# Substitutions in a nanobody against a bacterial DUF86 protein

The target is a bacterial DUF86 domain-containing protein.

Target sequence: MKQSDKTMSYLDDILNALKHTAHFIENMSYETFRHDDKTLFALKHAFGIIGQAAQKMPSSLREQYPNIPWREMARMPDKLAYDHIGISQMVLWQTARVDLPALAPALDTMRIRVKNSMG

Starting nanobody, numbered sequentially along the chain: QVQLQESGGGLVQAGGSLRLSCATSTHLFDIYAMAWFRQAPGKEREFVAVLRWSTGSTDYANSVKNRFTISRDNAKNTVYLQMNSLKPEDTAVYYCAASDSAGNPGLVLYYDNWGQGTQVTVSS

Modelled complex:
């Protein structure tokens, strides 16, 4: 698989996972969310996907898109492995509810630019 | 793991001042940055101010710039938020947060540890 194809795969993984996290909590309150183990596991899985894709993104490319918080995204798998309950639920919620949706336009623009540079 | 404890919240009239404190345990944790966030009723948590521990550099949300000042006391392992010229819009629960590495201070994901919050109510 060429490096440009891998880069597109990583971006697709991030964007698809963003869509999934938004959908998982779309009609929930925080109180419902924090007691819903199925949704908590689904979010943690989606964040793991985002983190792994960010870790694999070439550093030269990440430097071209400094408005995207690559470091924070790449640290998601480590943070998920050590936090169990409580404060991590609030971080998962706020990240899925506010921070990730705010990133979607920048990631989509990046995806378009990378795709165009392949052709 | 790191315990963060906010104090200093309360009820204050518009135009008044209040000082929040956030005490930390630092024996096992290298702090890179400490920040204040707030959450008003019915809204999501928002960034207020950050202080980078080693350099002393700070940044502020536009809504609080020139009214709020974040500072530190290294001897007490404490970060402060001095809030002047308070407005009813500043009414919120204020949370202290800390991170062990460089990152984007506006993102909740950046911070590794959070306090439980202190209520600030500004009456008109």
């Amino acid at each position: 698989m060429k490096q440009s194809d891998k880069t597109m795969s990583y971006l697709d993984d991030i964007l698809n996972a963003l869509k999934h996290t938004a959908h998982f909590i779309e009609n929930m309150s925080y109180e419902t969310f924090r007691h819903d183990d199925k949704t908590l596991f689904a979010l943690k899985h989606a964040f793991g996907i985002i983190g792994q894709a960010a870790q694999k993104m070439p550093s030269s490319l990440r430097e071209q898109y400094p408005n995207i918080p690559w470091r924070e995204m790449a640290r998601m798998p480590d943070k998920l492995a050590y936090d169990h309950i409580g404060i991590s639920q609030m971080v998962l919620w706020q990240t899925a509810r506010v921070d990730l949706p705010a990133l979607a336009p920048a990631l989509d623009t990046m995806r378009i630019r990378v795709k165009n540079s392949m052709g | 793991q790191v315990q963060l404890q906010e104090s200093g919240g309360g009820l204050v009239q518009a135009g008044g001042s209040l000082r929040l404190s956030c005490a930390t345990s630092t024996h096992l944790f290298d702090i890179y940055a400490m920040a204040w966030f707030r959450q008003a009723p019915g809204k999501e948590r928002e960034f207020v101010a950050v202080l980078r521990w080693s350099t002393g550099s700070t940044d502020y949300a536009n809504s609080v710039k020139n009214r709020f000042t974040i500072s530190r006391d290294n001897a007490k392992n404490t970060v402060y938020l001095q809030m002047n010229s308070l407005k009813p819009e500043d009414t919120a629960v204020y949370y202290c947060a800390a991170s062990d590495s460089a990152g984007n201070p506006g993102l909740v994901l950046y911070y590794d540890n959070w306090g439980q919050g202190t209520q600030v109510t500004v009456s008109s």

Every structure and binding outcome here is a computed prediction, and none comes from an experiment.

1. The starting nanobody is the first incumbent, the design to beat. The first mutant changes its CDR3 loop: L to N at position 109 and D to E at position 112. L109 rests against target E72 and M76 and makes a backbone hydrogen bond to K79, while D112 forms salt bridges with target R75 and K79. Computed binding goes down sharply. The mutant cannot be placed reliably on the target, so its contacts are unknown. Losing leucine's nonpolar surface or lengthening the acidic side chain could each be responsible.

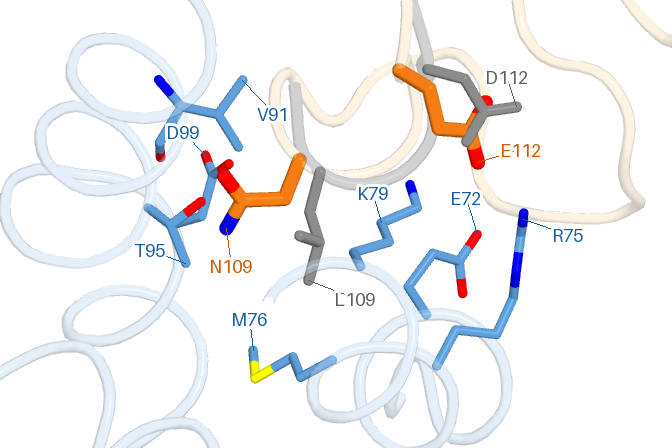
L to N at 109 and D to E at 112 are overlaid on the incumbent's pose, with old side chains gray, new ones orange, and target residues, including E72, R75, M76 and K79, blue. These views use one predicted model apiece and draw its polar contacts as dashes; the text follows the consensus of the predictions, so the two can differ.

2. Next come A to W at position 102 and L to R at position 107. A102 makes a backbone hydrogen bond to target R71, and L107 lies against target P69, E72 and D99. This mutant is predicted to bind far more weakly, and no dependable pose emerges. Tryptophan may be too bulky, or arginine may be a poor replacement for leucine's packing despite the acidic neighbours.

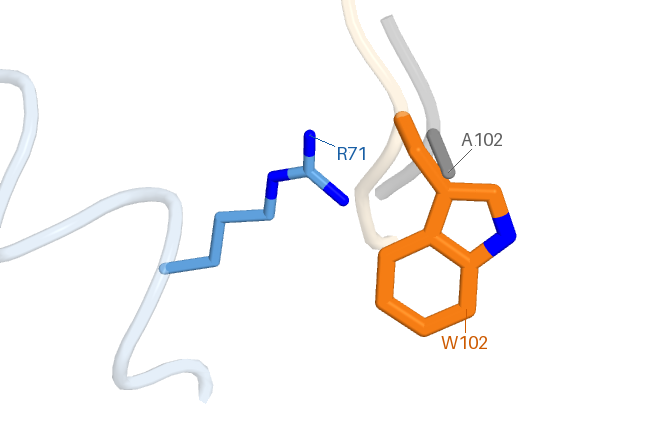
A to W at 102 is overlaid on the incumbent's pose beside target R71.

3. This mutant combines G to D at position 103 with D to E at position 112. G103 only grazes target E72, whereas D112 pairs with target R75 and K79. The result is a large fall in computed binding, with the new contacts unresolved. An aspartate near target E72 might be repelled, but the substitution at 112 could also contribute.

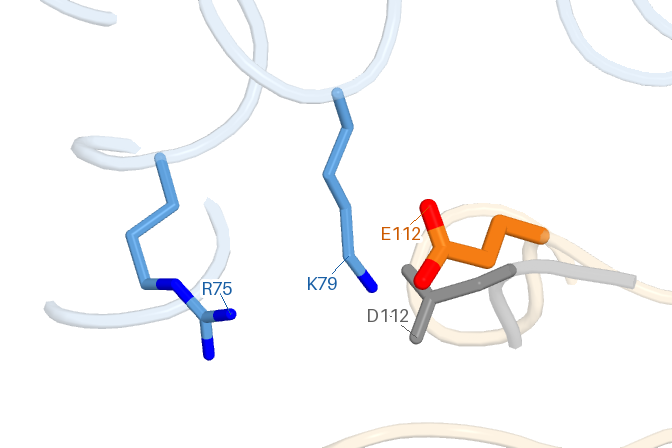
D to E at 112 is shown with target R75 and K79.

4. A single substitution, G to T at position 103, replaces the glycine that brushes target E72. Predicted binding is much weaker, and the nanobody's placement becomes uncertain. So slight a contact does not explain the loss. Glycine can adopt backbone angles that are difficult for a branched residue such as threonine, so it may be needed to shape the loop.

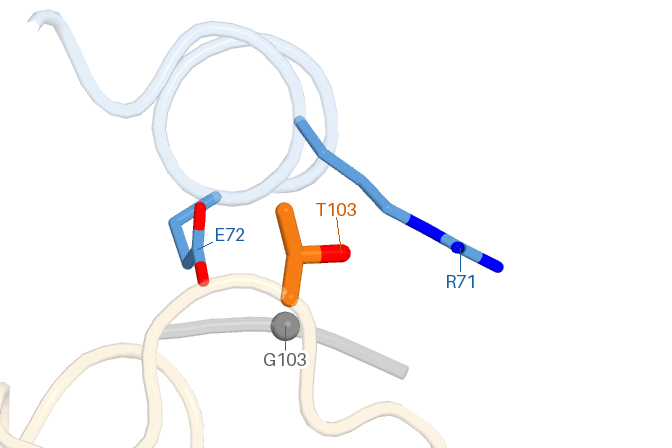
G to T at 103 is overlaid on the incumbent's pose near target R71 and E72.

5. Two neighbours change together: S to E at position 101 and A to P at position 102. S101 hydrogen-bonds to target R75, and A102 has its backbone bond to target R71. Computed binding goes up, and the mutant becomes the incumbent with both substitutions. E101 lies along target R71 and R75 and forms salt bridges with them, while P102 keeps the backbone bond. Glutamate plausibly suits this positive patch, and proline may stiffen the loop, but their contributions cannot be separated.

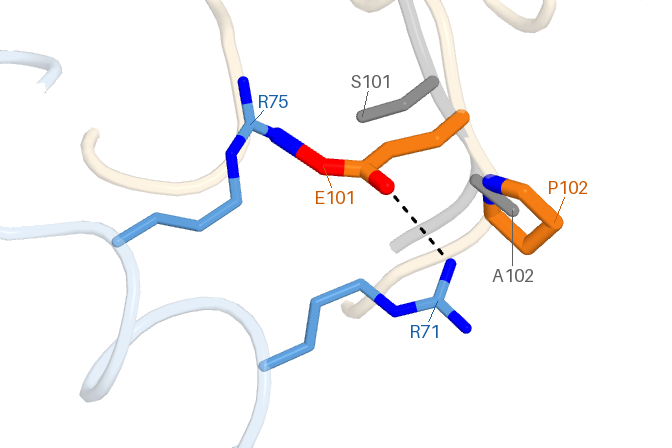
S to E at 101 and A to P at 102 appear with target R71 and R75.

6. The substitutions are L to N at position 107 and L to Y at position 109. In the incumbent, L107 contacts target P69, E72 and D99, and L109 contacts target E72, M76 and K79, with a backbone hydrogen bond to the last. The mutant is predicted to bind much more weakly. With no trustworthy pose, the reason is conjectural: asparagine may offer too little nonpolar surface, and tyrosine may need more room than leucine.

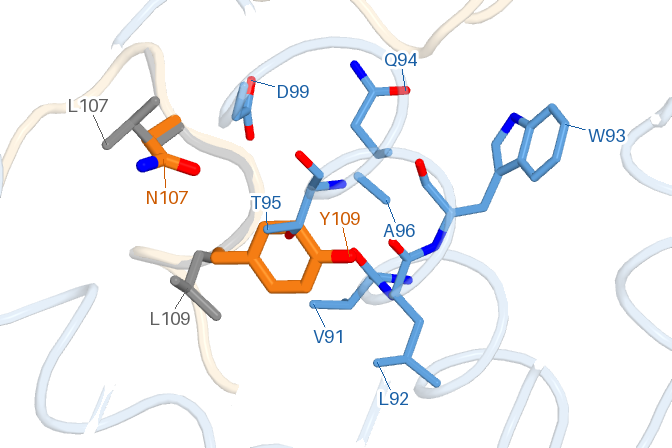
L to N at 107 and L to Y at 109 are overlaid on the incumbent's pose, with target residues including V91, Q94, T95 and D99.

7. This mutant carries V to I at position 108 and Y to H at position 110. V108 leans on target Q94, and Y110 makes a backbone hydrogen bond to target K79. It is predicted to bind more tightly, so both substitutions pass into a new incumbent. I108 touches target V98 as well as Q94 and adds a backbone hydrogen bond to D99, while H110 keeps the bond to target K79. Elsewhere, binder E44 moves its hydrogen bond from target W93 to Q94, binder R45 settles against target Q94, and binder L109 reaches target L80. Binder D112 loses its salt bridge to target R75, and binder W114 leaves target M90. Isoleucine's extra carbon may fill space beside target V98, though neither substitution can take sole credit.

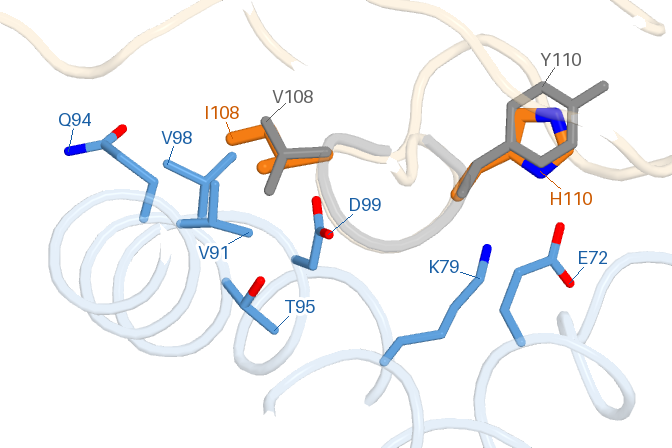
V to I at 108 and Y to H at 110 are shown with target residues including K79, Q94, V98 and D99.

8. G to T at position 103 returns, now in the updated incumbent, where the glycine still makes only glancing contact with target E72. Computed binding again drops steeply, and no reliable bound arrangement is found. The same result in two backgrounds strengthens the inference that the loop depends on glycine's flexibility or small size.

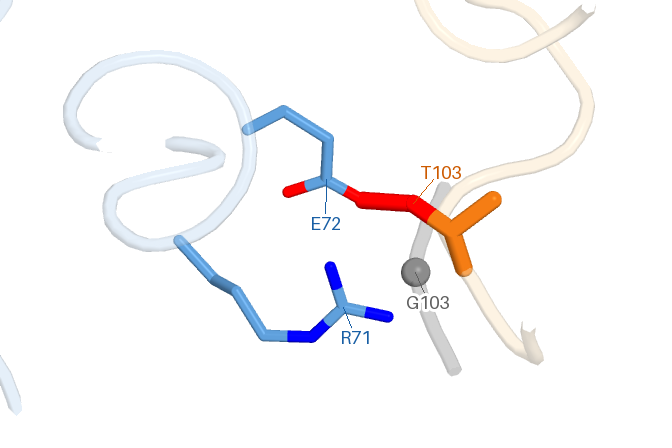
G to T at 103 appears beside target R71 and E72.

9. Here G to T at position 103 is paired with H to F at position 110. G103 skims target E72, and H110 has a backbone hydrogen bond to target K79. Predicted binding is far weaker. This time a pose is available: T103 still hardly meets target E72, and F110 lies against target E72, R75 and K79. Binder I108 gains packing against target D99, while binder L109 gains it against target K79 but loses it against E72 and L80. Threonine is the likelier cause, given its effect alone, and the contacts made by phenylalanine do not rescue the mutant.

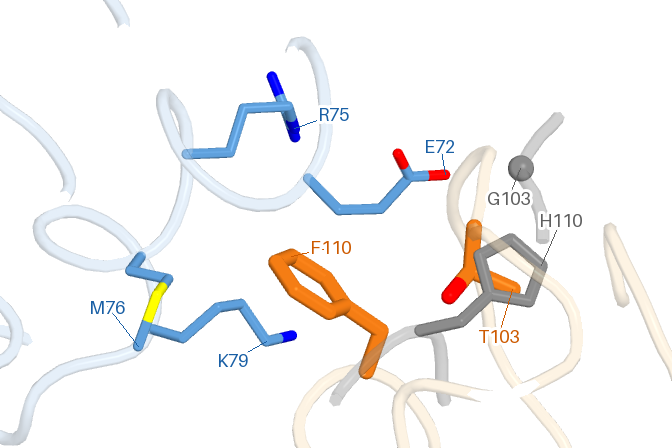
G to T at 103 and H to F at 110 are shown with target E72, R75, M76 and K79.

10. The next pair is N to T at position 104 and L to Q at position 109. N104 makes a backbone hydrogen bond to target E72. L109 now nestles among target E72, M76, L80 and T95, with backbone bonds to K79 and D99. Computed binding goes down by a wide margin, leaving the pose uncertain. Polar glutamine probably suits the methionine and leucine of this site poorly, although threonine at 104 could also distort the loop.

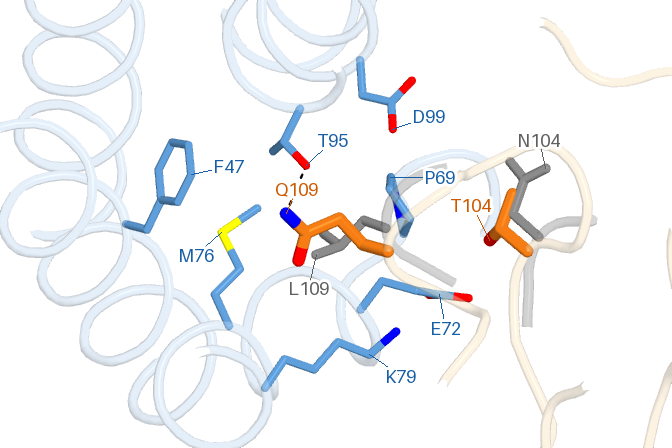
N to T at 104 and L to Q at 109 appear with target residues including E72, M76, K79 and T95.

11. L to S at position 107 is made alone, replacing the side chain that lies across target P69, E72 and D99. The mutant is predicted to bind far more weakly, and its contacts cannot be assigned. Here the loss belongs to one position. Small, polar serine probably cannot cover the proline ring and the carbon portions of the acidic residues as leucine does.

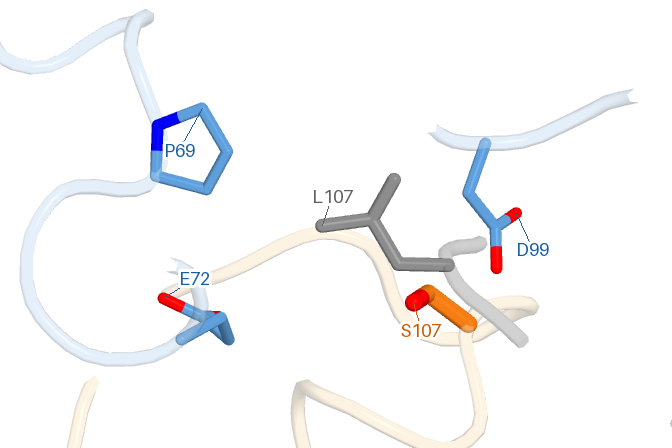
L to S at 107 is shown with target P69, E72 and D99.

12. This mutant has P to L at position 102 and I to L at position 108. In the current incumbent, P102 only brushes target R71 and E72, while I108 contacts target Q94 and V98 and makes a backbone bond to D99. A large decrease in computed binding follows, without a credible pose. Removing proline may loosen the loop, and leucine, though the same size as isoleucine, branches at a different carbon and may fit less well.

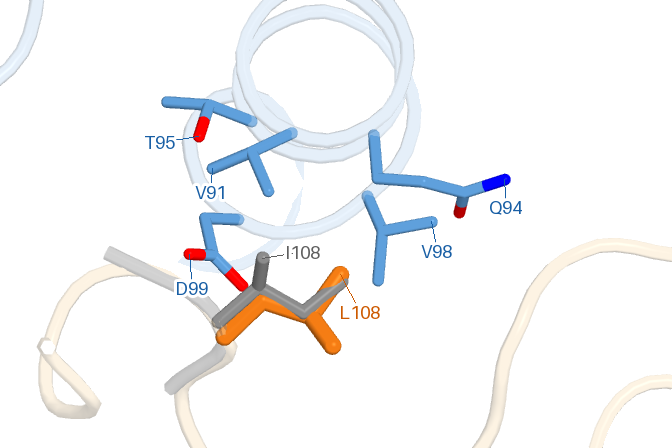
I to L at 108 appears among target V91, Q94, T95, V98 and D99.

13. The substitution S to R at position 54 lies in CDR2, where the serine has no persistent contact with the target. Computed binding is essentially unchanged, and the incumbent stays. Arginine finds no lasting partner either, which probably explains why so large a change in size and charge matters so little.

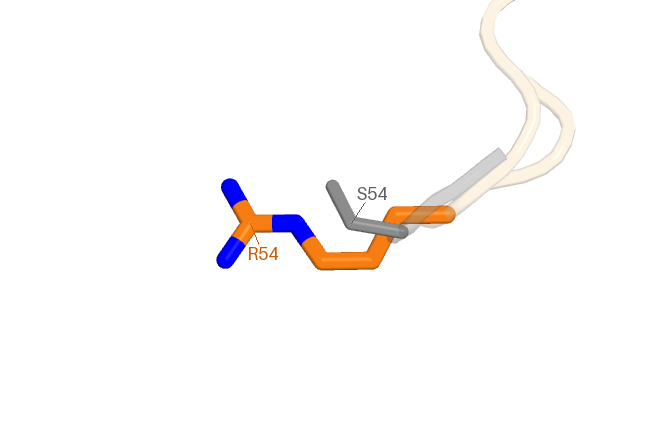
S to R at 54 is shown, with no target residue near enough to draw.

14. E to Y at position 101 replaces a glutamate that, in this incumbent, forms salt bridges with target R75 and K79. The mutant is predicted to bind more tightly and becomes the incumbent. Y101 spreads over target R71, E72 and R75, and binder D100 gains a salt bridge to target R75. Binder L109 trades packing against target L80 for K79, while binder H110 settles against target E72 and loses its backbone bond to K79. A likely reading is that the flat ring covers the long target side chains while the neighbouring aspartate supplies the charge pairing.

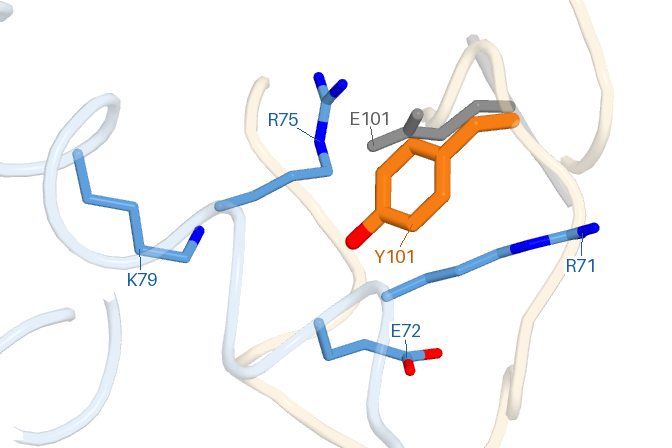
E to Y at 101 is shown with target R71, E72, R75 and K79.

15. The mutant combines L to R at position 109 and D to W at position 112. L109 sits among target E72, M76, K79 and T95, with backbone bonds to K79 and D99, and D112 again pairs with target R75 and K79. Computed binding falls a long way, and the complex is too uncertain to read. Arginine would bring charge into a partly nonpolar site, and tryptophan cannot form aspartate's salt bridges, so either could be costly.

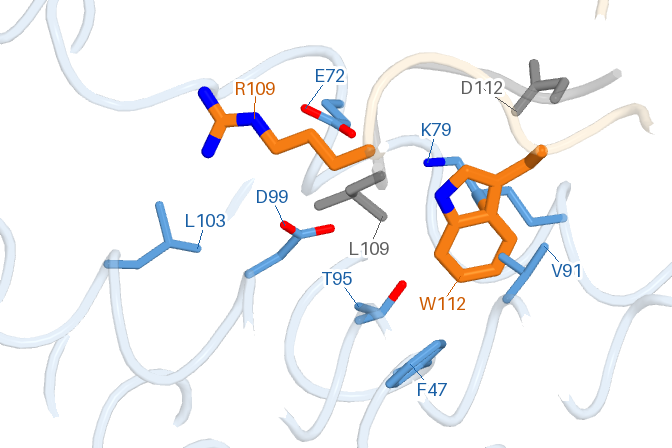
L to R at 109 and D to W at 112 appear with target residues including E72, K79, T95 and D99.

16. Y to I at position 101 exchanges the ring lying over target R71, E72 and R75 for a branched aliphatic side chain. Much weaker binding is predicted. I101 still touches target R71 and R75 but no longer E72. Nonpolar character alone therefore seems insufficient: isoleucine offers neither tyrosine's broad face and reach nor glutamate's complementary charge.

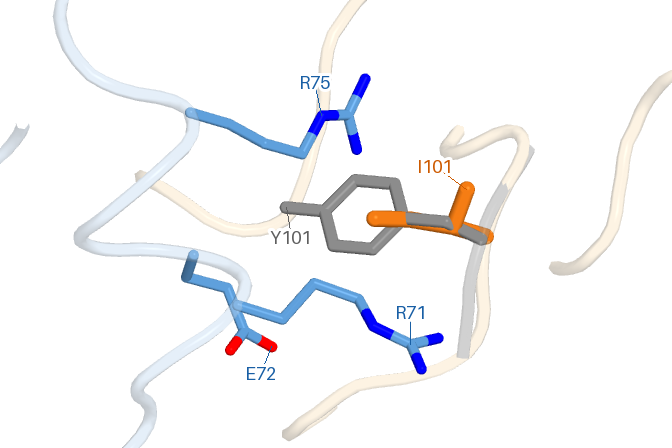
Y to I at 101 is shown beside target R71, E72 and R75.

17. Y to T at position 101 accompanies G to Q at position 103. Y101 covers target R71, E72 and R75, while G103 just grazes target E72. Computed binding goes down heavily, and no pose can be trusted. The single substitutions at these positions suggest that losing either the ring or the glycine could hurt, but this pair does not apportion the loss.

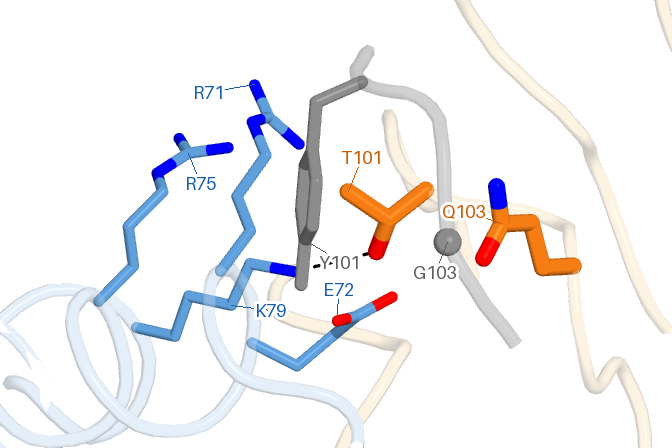
Y to T at 101 and G to Q at 103 appear with target R71, E72, R75 and K79.

The best design overall is mutant 14. Relative to the start, it carries S to Y at position 101, A to P at position 102, V to I at position 108 and Y to H at position 110. It is predicted to bind far more tightly than the starting nanobody, although confidence in its modelled interface is only moderate.

Final nanobody sequence: QVQLQESGGGLVQAGGSLRLSCATSTHLFDIYAMAWFRQAPGKEREFVAVLRWSTGSTDYANSVKNRFTISRDNAKNTVYLQMNSLKPEDTAVYYCAASDYPGNPGLILHYDNWGQGTQVTVSS

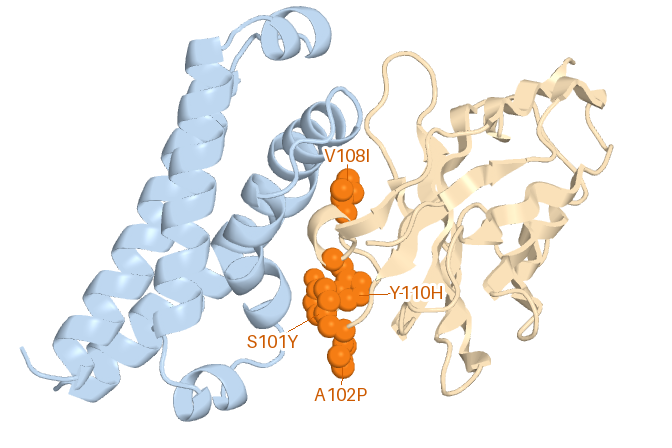
The whole final complex is shown with the target pale blue, the binder pale orange, and side chains that differ from the start as orange spheres.

The predictions favor a binder whose CDR3 lies across the target's helices and is supported by the framework. In that framework, E44 forms a salt bridge with target R97, both E44 and R45 engage target Q94, and W114 rests on target V91, though none of these is varied. Within CDR3, the clearest preferences come from single substitutions. Position 101 does best with tyrosine over target R71, E72 and R75. Position 103 favors glycine despite its minimal contact, probably for loop shape. Position 107 favors leucine against target P69, E72 and D99.

Other preferences are less certain because they rest on paired substitutions: proline at 102, isoleucine at 108 beside target Q94 and V98, leucine at 109 against target M76, histidine at 110 hydrogen-bonding to target E72, and aspartate at 112 facing target R75 and K79. Binder D100 adds further charge pairing with target R75. The predictions argue against replacing the glycine, exchanging the tyrosine ring for a short branched side chain, or putting polar or charged residues in place of the two leucines. Although this target surface is rich in charges, computed binding is best when salt bridges accompany well-fitted aromatic and aliphatic side chains.